A glutamine on one of the target's helices offers a binder both a surface to lie against and an amide to hydrogen-bond with. The target is a crotonase/enoyl-CoA hydratase family protein from Gammaproteobacteria, and the binder is an 81-residue minibinder. All structures and binding effects described here are computed, not measured.

Target sequence: MSIITSTEQDNVQIIQWDDGKANAVSAPLLQELNQALDQAERDKRVVLLVGRPGRFSAGFDLQVMGQGGTAMAELVVGGARLALRLMQFPTPVVMVCSGHSLAMGGLLLQVGDYRLGVSGDFKIGLNEVAIGMTMPWFGVEISRGRLQPSHFQRAVVNSEIYTPESALAAGFLDQVCAPEAIMEAAMRVSASLSQLNMAAHHATKLRVREQWAAAVRGGVRKDFGENALPL

Starting binder: MTRREREQEDVRRELVDAAADVQDDQNDEHADERAIALYRRGRRVGLDPADIRFLMSVILFFLKLFGLDDIYERLRRGLRQ

Folding the sequences together gives this model.
Amino acid sequence: MSIITSTEQDNVQIIQWDDGKANAVSAPLLQELNQALDQAERDKRVVLLVGRPGRFSAGFDLQVMGQGGTAMAELVVGGARLALRLMQFPTPVVMVCSGHSLAMGGLLLQVGDYRLGVSGDFKIGLNEVAIGMTMPWFGVEISRGRLQPSHFQRAVVNSEIYTPESALAAGFLDQVCAPEAIMEAAMRVSASLSQLNMAAHHATKLRVREQWAAAVRGGVRKDFGENALPL
Amino acid sequence: MTRREREQEDVRRELVDAAADVQDDQNDEHADERAIALYRRGRRVGLDPADIRFLMSVILFFLKLFGLDDIYERLRRGLRQ
Repeated sequence: MSIITSTEQDNVQIIQWDDGKANAVSAPLLQELNQALDQAERDKRVVLLVGRPGRFSAGFDLQVMGQGGTAMAELVVGGARLALRLMQFPTPVVMVCSGHSLAMGGLLLQVGDYRLGVSGDFKIGLNEVAIGMTMPWFGVEISRGRLQPSHFQRAVVNSEIYTPESALAAGFLDQVCAPEAIMEAAMRVSASLSQLNMAAHHATKLRVREQWAAAVRGGVRKDFGENALPL
Repeated sequence: MTRREREQEDVRRELVDAAADVQDDQNDEHADERAIALYRRGRRVGLDPADIRFLMSVILFFLKLFGLDDIYERLRRGLRQ
């Protein structure tokens, strides 16, 4: 069963992420999502990444994280590479946080160009410290570059968990919508962004995010060594 | 691999499975009983206390997150014994 389903509407590629469970960031997820992103990049379409009902993502695959060692390191580096790819993606990346989004899910929201969240009893945040993990350096640097300064340490050091509305104030989201309105709003934002000059958008995004992306890459190298990322 | 190391690995695997099921919101009304049994078995076979603590923290976090307060409190209480 596919974790990623991709459809196209005008200049928008709608990428539905639904594994039927927690939407874990797993090796199969990374493979399928990167393939969908390859297509969007070739076709120069706006990416609209949509979580599943009730959940954007609960973070990394616990089966792999429980193994530790090389398997864990490869998965986490793969997640960091995905975040860097989205952060520097040639076209606009719109995200629909369709419910809970935690840990790596909360980090992925931060690298999108416009992030909409569904209102409701959902939790958004970085629960690493709350479950006894040290936040990896790349996660520190993603959050330093995107969260509101008044929330950065609260979210990362204290594992403060947000509602969709408070996540907006903290910098995880740009807009919160009712469930029945979210997809229409997401398509409207995506359509508006698709009217931009893609080359100018990409070049500008790379300039704006130059120091941020460098800090995140440096974080990955602190976490996993100098050879973890090519170049 | 020794027999003891194999027993520890088996408990670790089962604890990871239990944590994943809670994270996936797999509607298990007996999740506390399962977790308590694995906690006690892990201690008996000498599983690294840090691994036990981490996986129990994941289970507790998601039980609380999903509003399963009765199961959460029963698990917390059981871990004190």

That glutamine is Q63. At the start, the binder's first helix meets it along with target residues including K21, A22 and L62, while the third helix covers a largely hydrophobic patch around target L102, I131 and M133. Each variant makes one swap in the parent sequence, meaning the best-ranked design so far.

## Variant 1: V16A

Problem: Binder V16, in the first helix, rests against target Q63. What does V16A do to target engagement?

Solution: Engagement is predicted to strengthen, and V16A joins the parent sequence. Alanine still touches Q63, binder R13 gains a backbone hydrogen bond to that glutamine, and binder F54 reaches target M65. Alanine is smaller than valine and better suited to a helix, so it may let this stretch settle more closely.

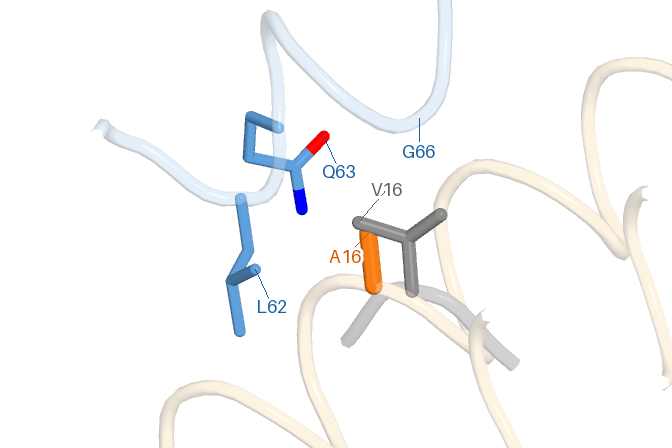
V16A, with the old side chain in gray, the new one in orange, and target L62, Q63 and G66 in blue. In every panel, a dashed line is a polar contact in that particular model; the text counts only contacts that most of the models share.

## Variant 2: F66Y

Problem: Binder F66, in the third helix, lies against target H100. Does F66Y enhance affinity over the parent sequence?

Solution: No, predicted affinity is comparable, and F66 stays. Tyrosine keeps the H100 contact and adds a hydrogen bond to target R55. That bond may merely replace those the partners would otherwise make with water.

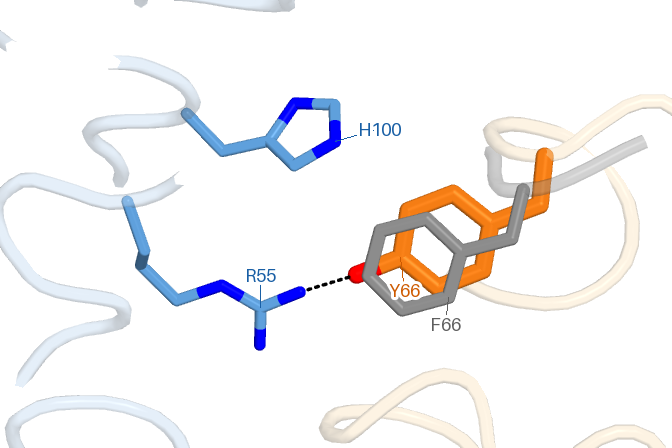
F66Y beside target R55 and H100.

## Variant 3: A16G

Problem: Binder A16 sits against target Q63. How would you characterise the binding outcome of A16G?

Solution: Predicted binding is severely impaired, so A16 remains. Glycine hardly reaches Q63. Removing the methyl group probably costs both packing and helix stability, since glycine makes the backbone more flexible.

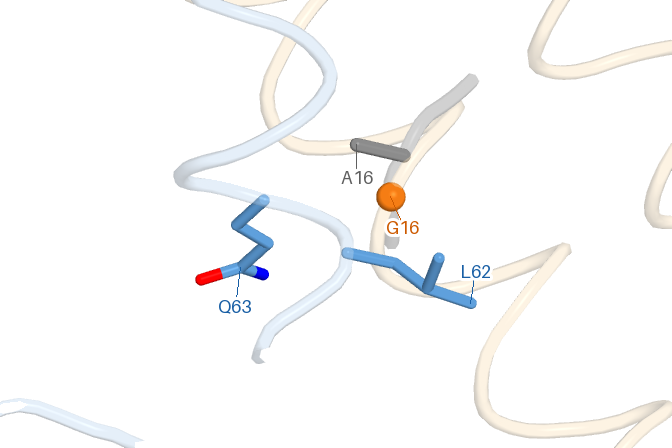
A16G beside target L62 and Q63.

## Variant 4: F61S

Problem: Binder F61, in the third helix, nestles among target N127, A130, I131 and I161. What consequence do you predict for engagement with F61S?

Solution: Weaker engagement is expected, and F61 is kept. Serine only grazes A130 and I131. New contacts elsewhere, including binder L65 with target L102, apparently cannot replace a large ring filling this mostly nonpolar patch.

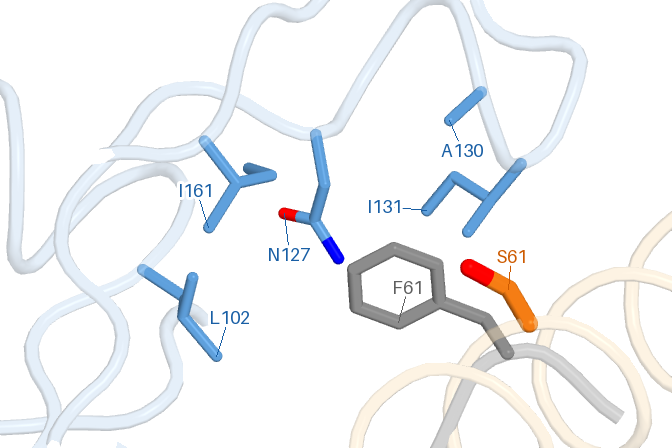
F61S among target L102, N127, A130, I131 and I161.

## Variant 5: D24A

Problem: Binder D24, in the first helix, touches target K21 and hydrogen-bonds to the backbone of target A22. Does the D24A variant show enhanced affinity?

Solution: Yes, predicted affinity is enhanced, and D24A is carried forward. Alanine contacts K21 and A22, and its backbone hydrogen-bonds to target R55. Binder D21 gains a salt bridge with target K21, binder Q26 a hydrogen bond to the target G20 backbone, and binder F54 a contact with target L62. A small, uncharged residue may fit better here, letting its neighbours make the polar contacts.

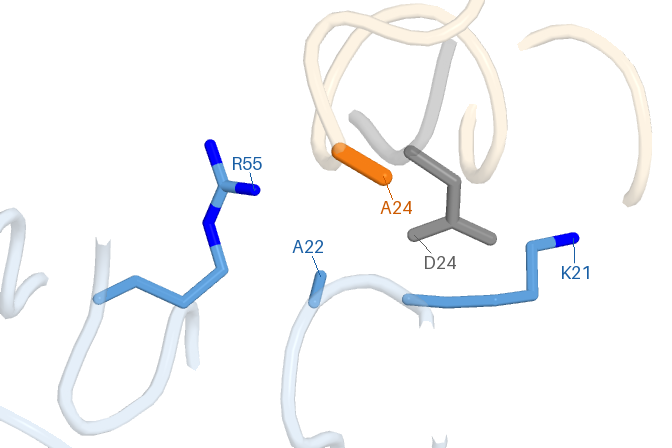
D24A beside target K21, A22 and R55.

## Variant 6: A19M

Problem: Binder A19, in the first helix, just brushes target L62. How does binding fare with A19M?

Solution: Modelled binding is greatly impaired, so A19 stays. Methionine does pack against L62, and binder Q23 gains a hydrogen bond to the target F60 backbone. However, binder R12, R13 and A24 lose contacts with target Q67, Q63 and A22, respectively. The longer side chain plausibly wedges the helix out of position.

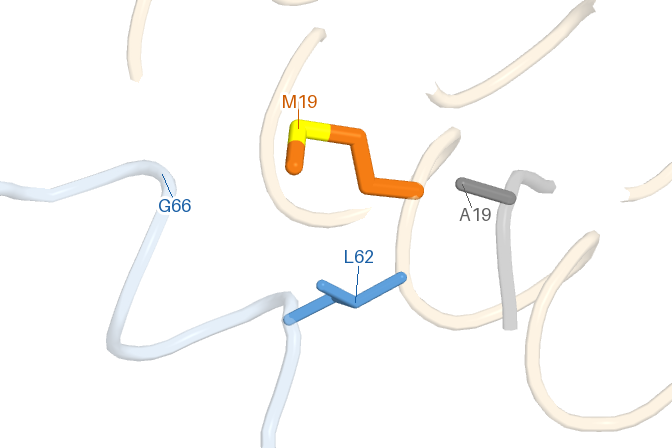
A19M beside target L62 and G66.

## Variant 7: F62L

Problem: Binder F62, in the third helix, leans on target L102. What would F62L mean for engagement?

Solution: Engagement is predicted to weaken, and F62 is retained. Leucine scarcely reaches L102. Although binder L65 picks up that contact, binder R13 and D17 lose their hydrogen bonds to target Q63. Leucine may be too short to replace the ring without shifting the binder.

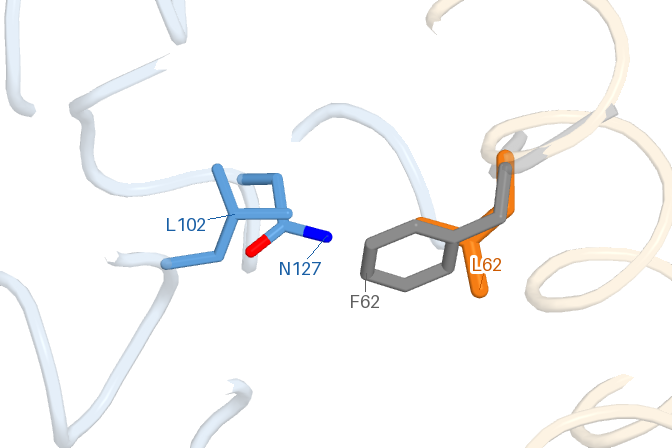
F62L beside target L102 and N127.

## Variant 8: D51T

Problem: Binder D51, in the third helix, makes only glancing contact with target G66. Does D51T raise affinity above that of the parent sequence?

Solution: Yes, computed affinity is enhanced, and D51T enters the parent sequence. Threonine packs against G66, and binder R12 gains a hydrogen bond to target Q63. Glycine leaves the target's backbone exposed, and a neutral side chain with a methyl group probably lies against it more readily than a carboxylate does.

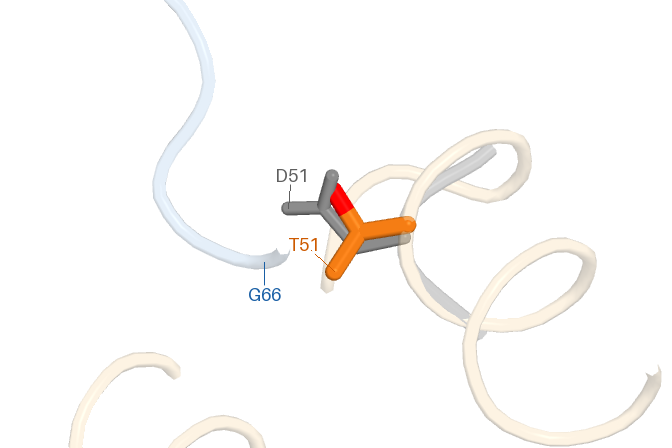
D51T beside target G66.

## Variant 9: A20S

Problem: Binder A20, in the first helix, lightly touches target K21 and L62. How would you describe binding after A20S?

Solution: Predicted binding is essentially unchanged, so A20 stays. Serine hydrogen-bonds to K21, while binder Q23 loses its contact with target A22. The gain and loss may offset each other.

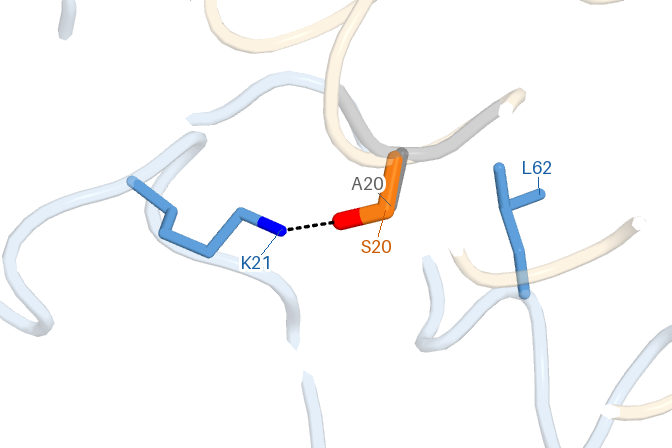
A20S beside target K21 and L62.

## Variant 10: F62Y

Problem: The ring of binder F62 meets target L102. What consequence do you predict for engagement with F62Y?

Solution: No real change in engagement is expected, and F62 remains. Tyrosine preserves the L102 contact. Taken with the leucine variant, this suggests that the ring's reach matters, while an added hydroxyl is simply tolerated.

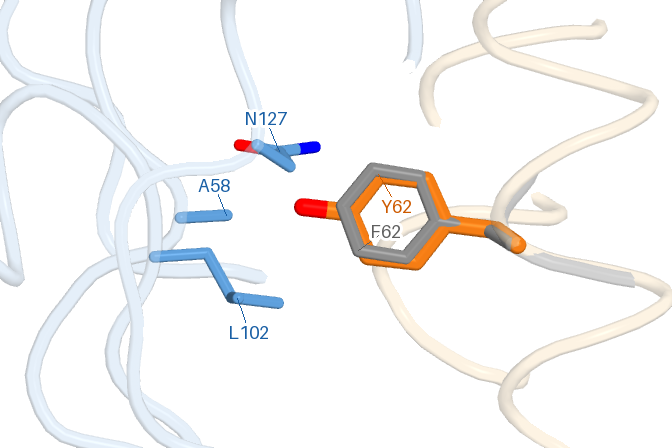
F62Y beside target A58, L102 and N127.

## Variant 11: A20V

Problem: Binder A20 lies just within reach of target K21 and L62. Does the A20V variant show enhanced affinity?

Solution: No, modelled affinity is comparable, and the swap is set aside. Valine packs against both residues, but binder Q23 and Q26 lose their packing with target A22 and K21, respectively. As with serine, a local gain seems to be traded for losses nearby.

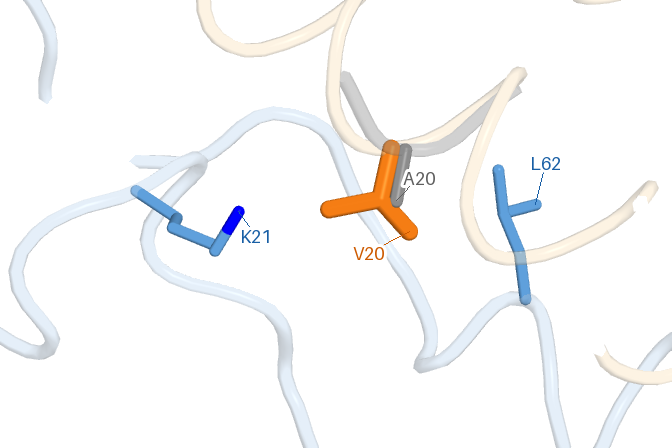
A20V beside target K21 and L62.

## Variant 12: E9D

Problem: Binder E9, in the first helix, skims target Q67. What is the binding outcome of E9D?

Solution: Computed binding is about the same, so E9 is kept. The shorter aspartate has no lasting contact with the target, and packing shifts a little elsewhere along the helix. This peripheral position probably contributes little with either residue.

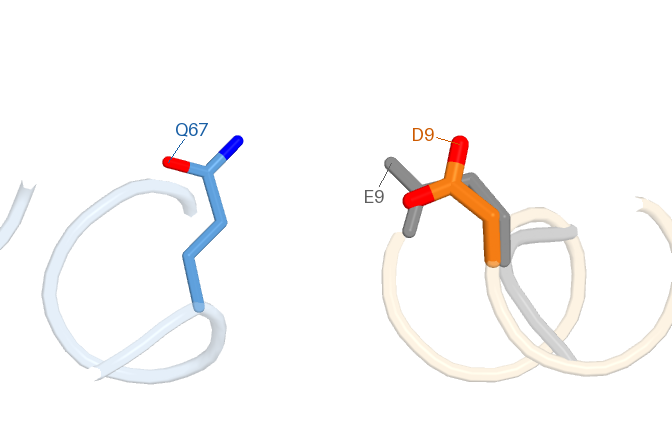
E9D beside target Q67.

## Variant 13: F66Y

Problem: Binder F66 still rests on target H100, but the parent sequence has acquired D24A and D51T since variant 2. What does F66Y now do to engagement?

Solution: Again, engagement is predicted to be much the same, and F66 stays. Tyrosine touches H100 and hydrogen-bonds to target R55, while binder Q23 gains a hydrogen bond to the target A58 backbone. The cost of shedding water may cancel the value of these bonds.

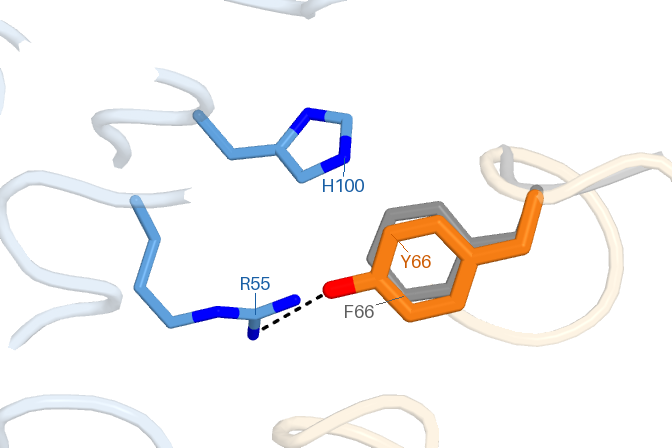
F66Y with target R55 and H100.

## Variant 14: S57A

Problem: Binder S57, in the third helix, contacts target I131. Does S57A enhance affinity over the parent sequence?

Solution: No, predicted affinity is comparable, and S57 remains. Alanine makes the same contact, which suggests that the serine hydroxyl adds little against this hydrophobic partner.

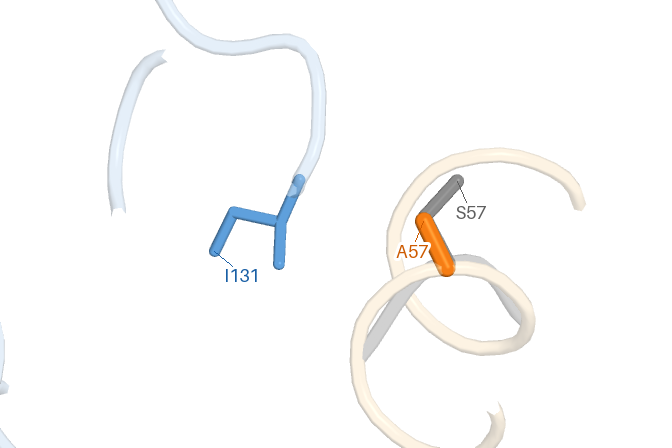
S57A beside target I131.

## Variant 15: A16P

Problem: The methyl group of binder A16 meets target Q63. How would you characterise binding with A16P?

Solution: Predicted binding is impaired, so A16 is retained. Proline touches target L62 and Q63, and binder V58 reaches target I131, but binder R12 loses its hydrogen bonds to Q63 and its contact with target Q67. Proline lacks the backbone NH that would normally bond to R12 a turn earlier, so it probably distorts the helix.

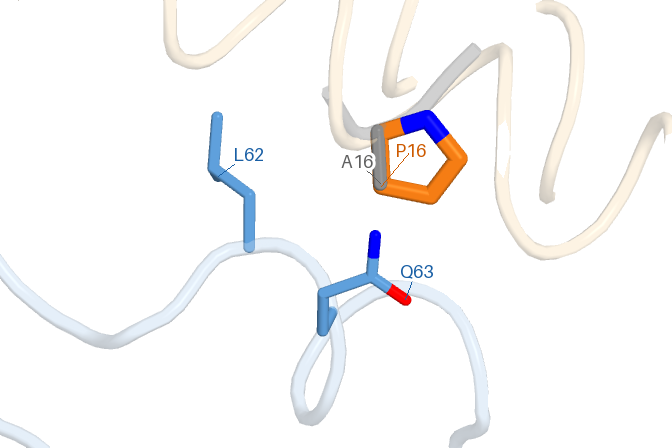
A16P beside target L62 and Q63.

## Variant 16: R13Q

Problem: Binder R13, in the first helix, hydrogen-bonds through its backbone to target Q63. What follows for engagement from R13Q?

Solution: Engagement is expected to stay about the same, and R13 is kept. Glutamine preserves the bond and also packs against Q63, while binder Q26 loses contact with target K21. A bond made by the backbone probably depends little on which of these side chains is present.

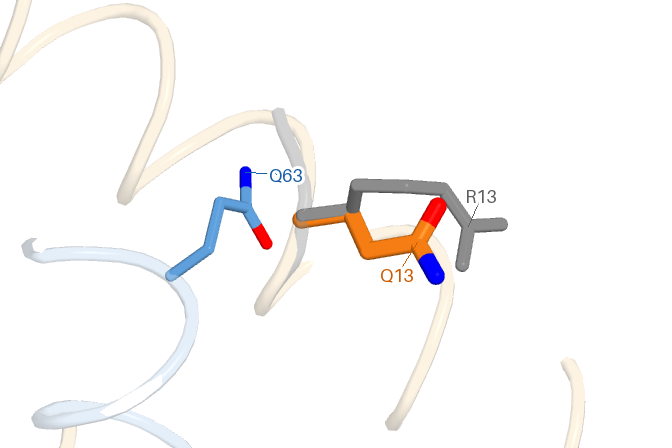
R13Q beside target Q63.

## What this target wants

The best design overall combines V16A, D24A and D51T. It ranks far above the starting binder, and its interface is predicted with confidence.

Final binder: MTRREREQEDVRRELADAAADVQADQNDEHADERAIALYRRGRRVGLDPATIRFLMSVILFFLKLFGLDDIYERLRRGLRQ

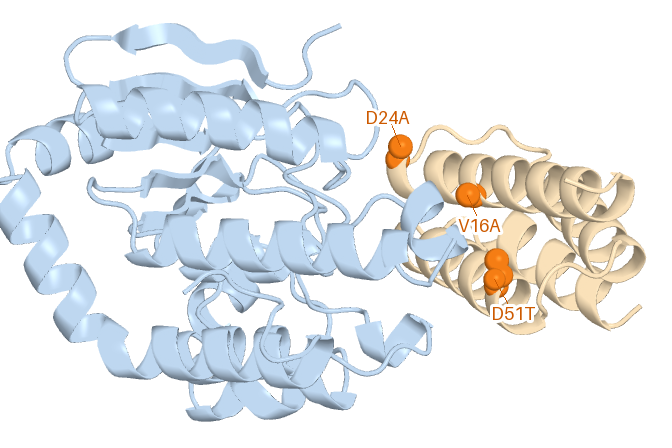
The final complex, with the target in pale blue, the binder in pale orange, and the side chains changed by V16A, D24A and D51T as orange spheres.

Along the binder's first helix, the predictions favor alanine at positions 16, 19 and 24, facing target Q63, L62 and the K21–A22 loop, respectively. These small side chains appear to leave room for a polar network: binder R12, D17 and the R13 backbone bond to target Q63, binder D21 pairs with target K21, and binder Q26 reaches the target G20 backbone.

On the third helix, they favor aromatic rings at binder position 61, against the patch around target I131, and at position 62, against target L102, where phenylalanine and tyrosine serve equally. At binder position 51, threonine is preferred to aspartate opposite target G66.

In the binder, the predictions argue against glycine, proline or valine at 16, methionine's bulk at 19, aspartate at 24, and smaller replacements for the rings at 61 and 62. Positions 9, 13, 20, 57 and 66 tolerate the swaps tried without benefiting. An added contact is best judged by what happens to the rest of the interface.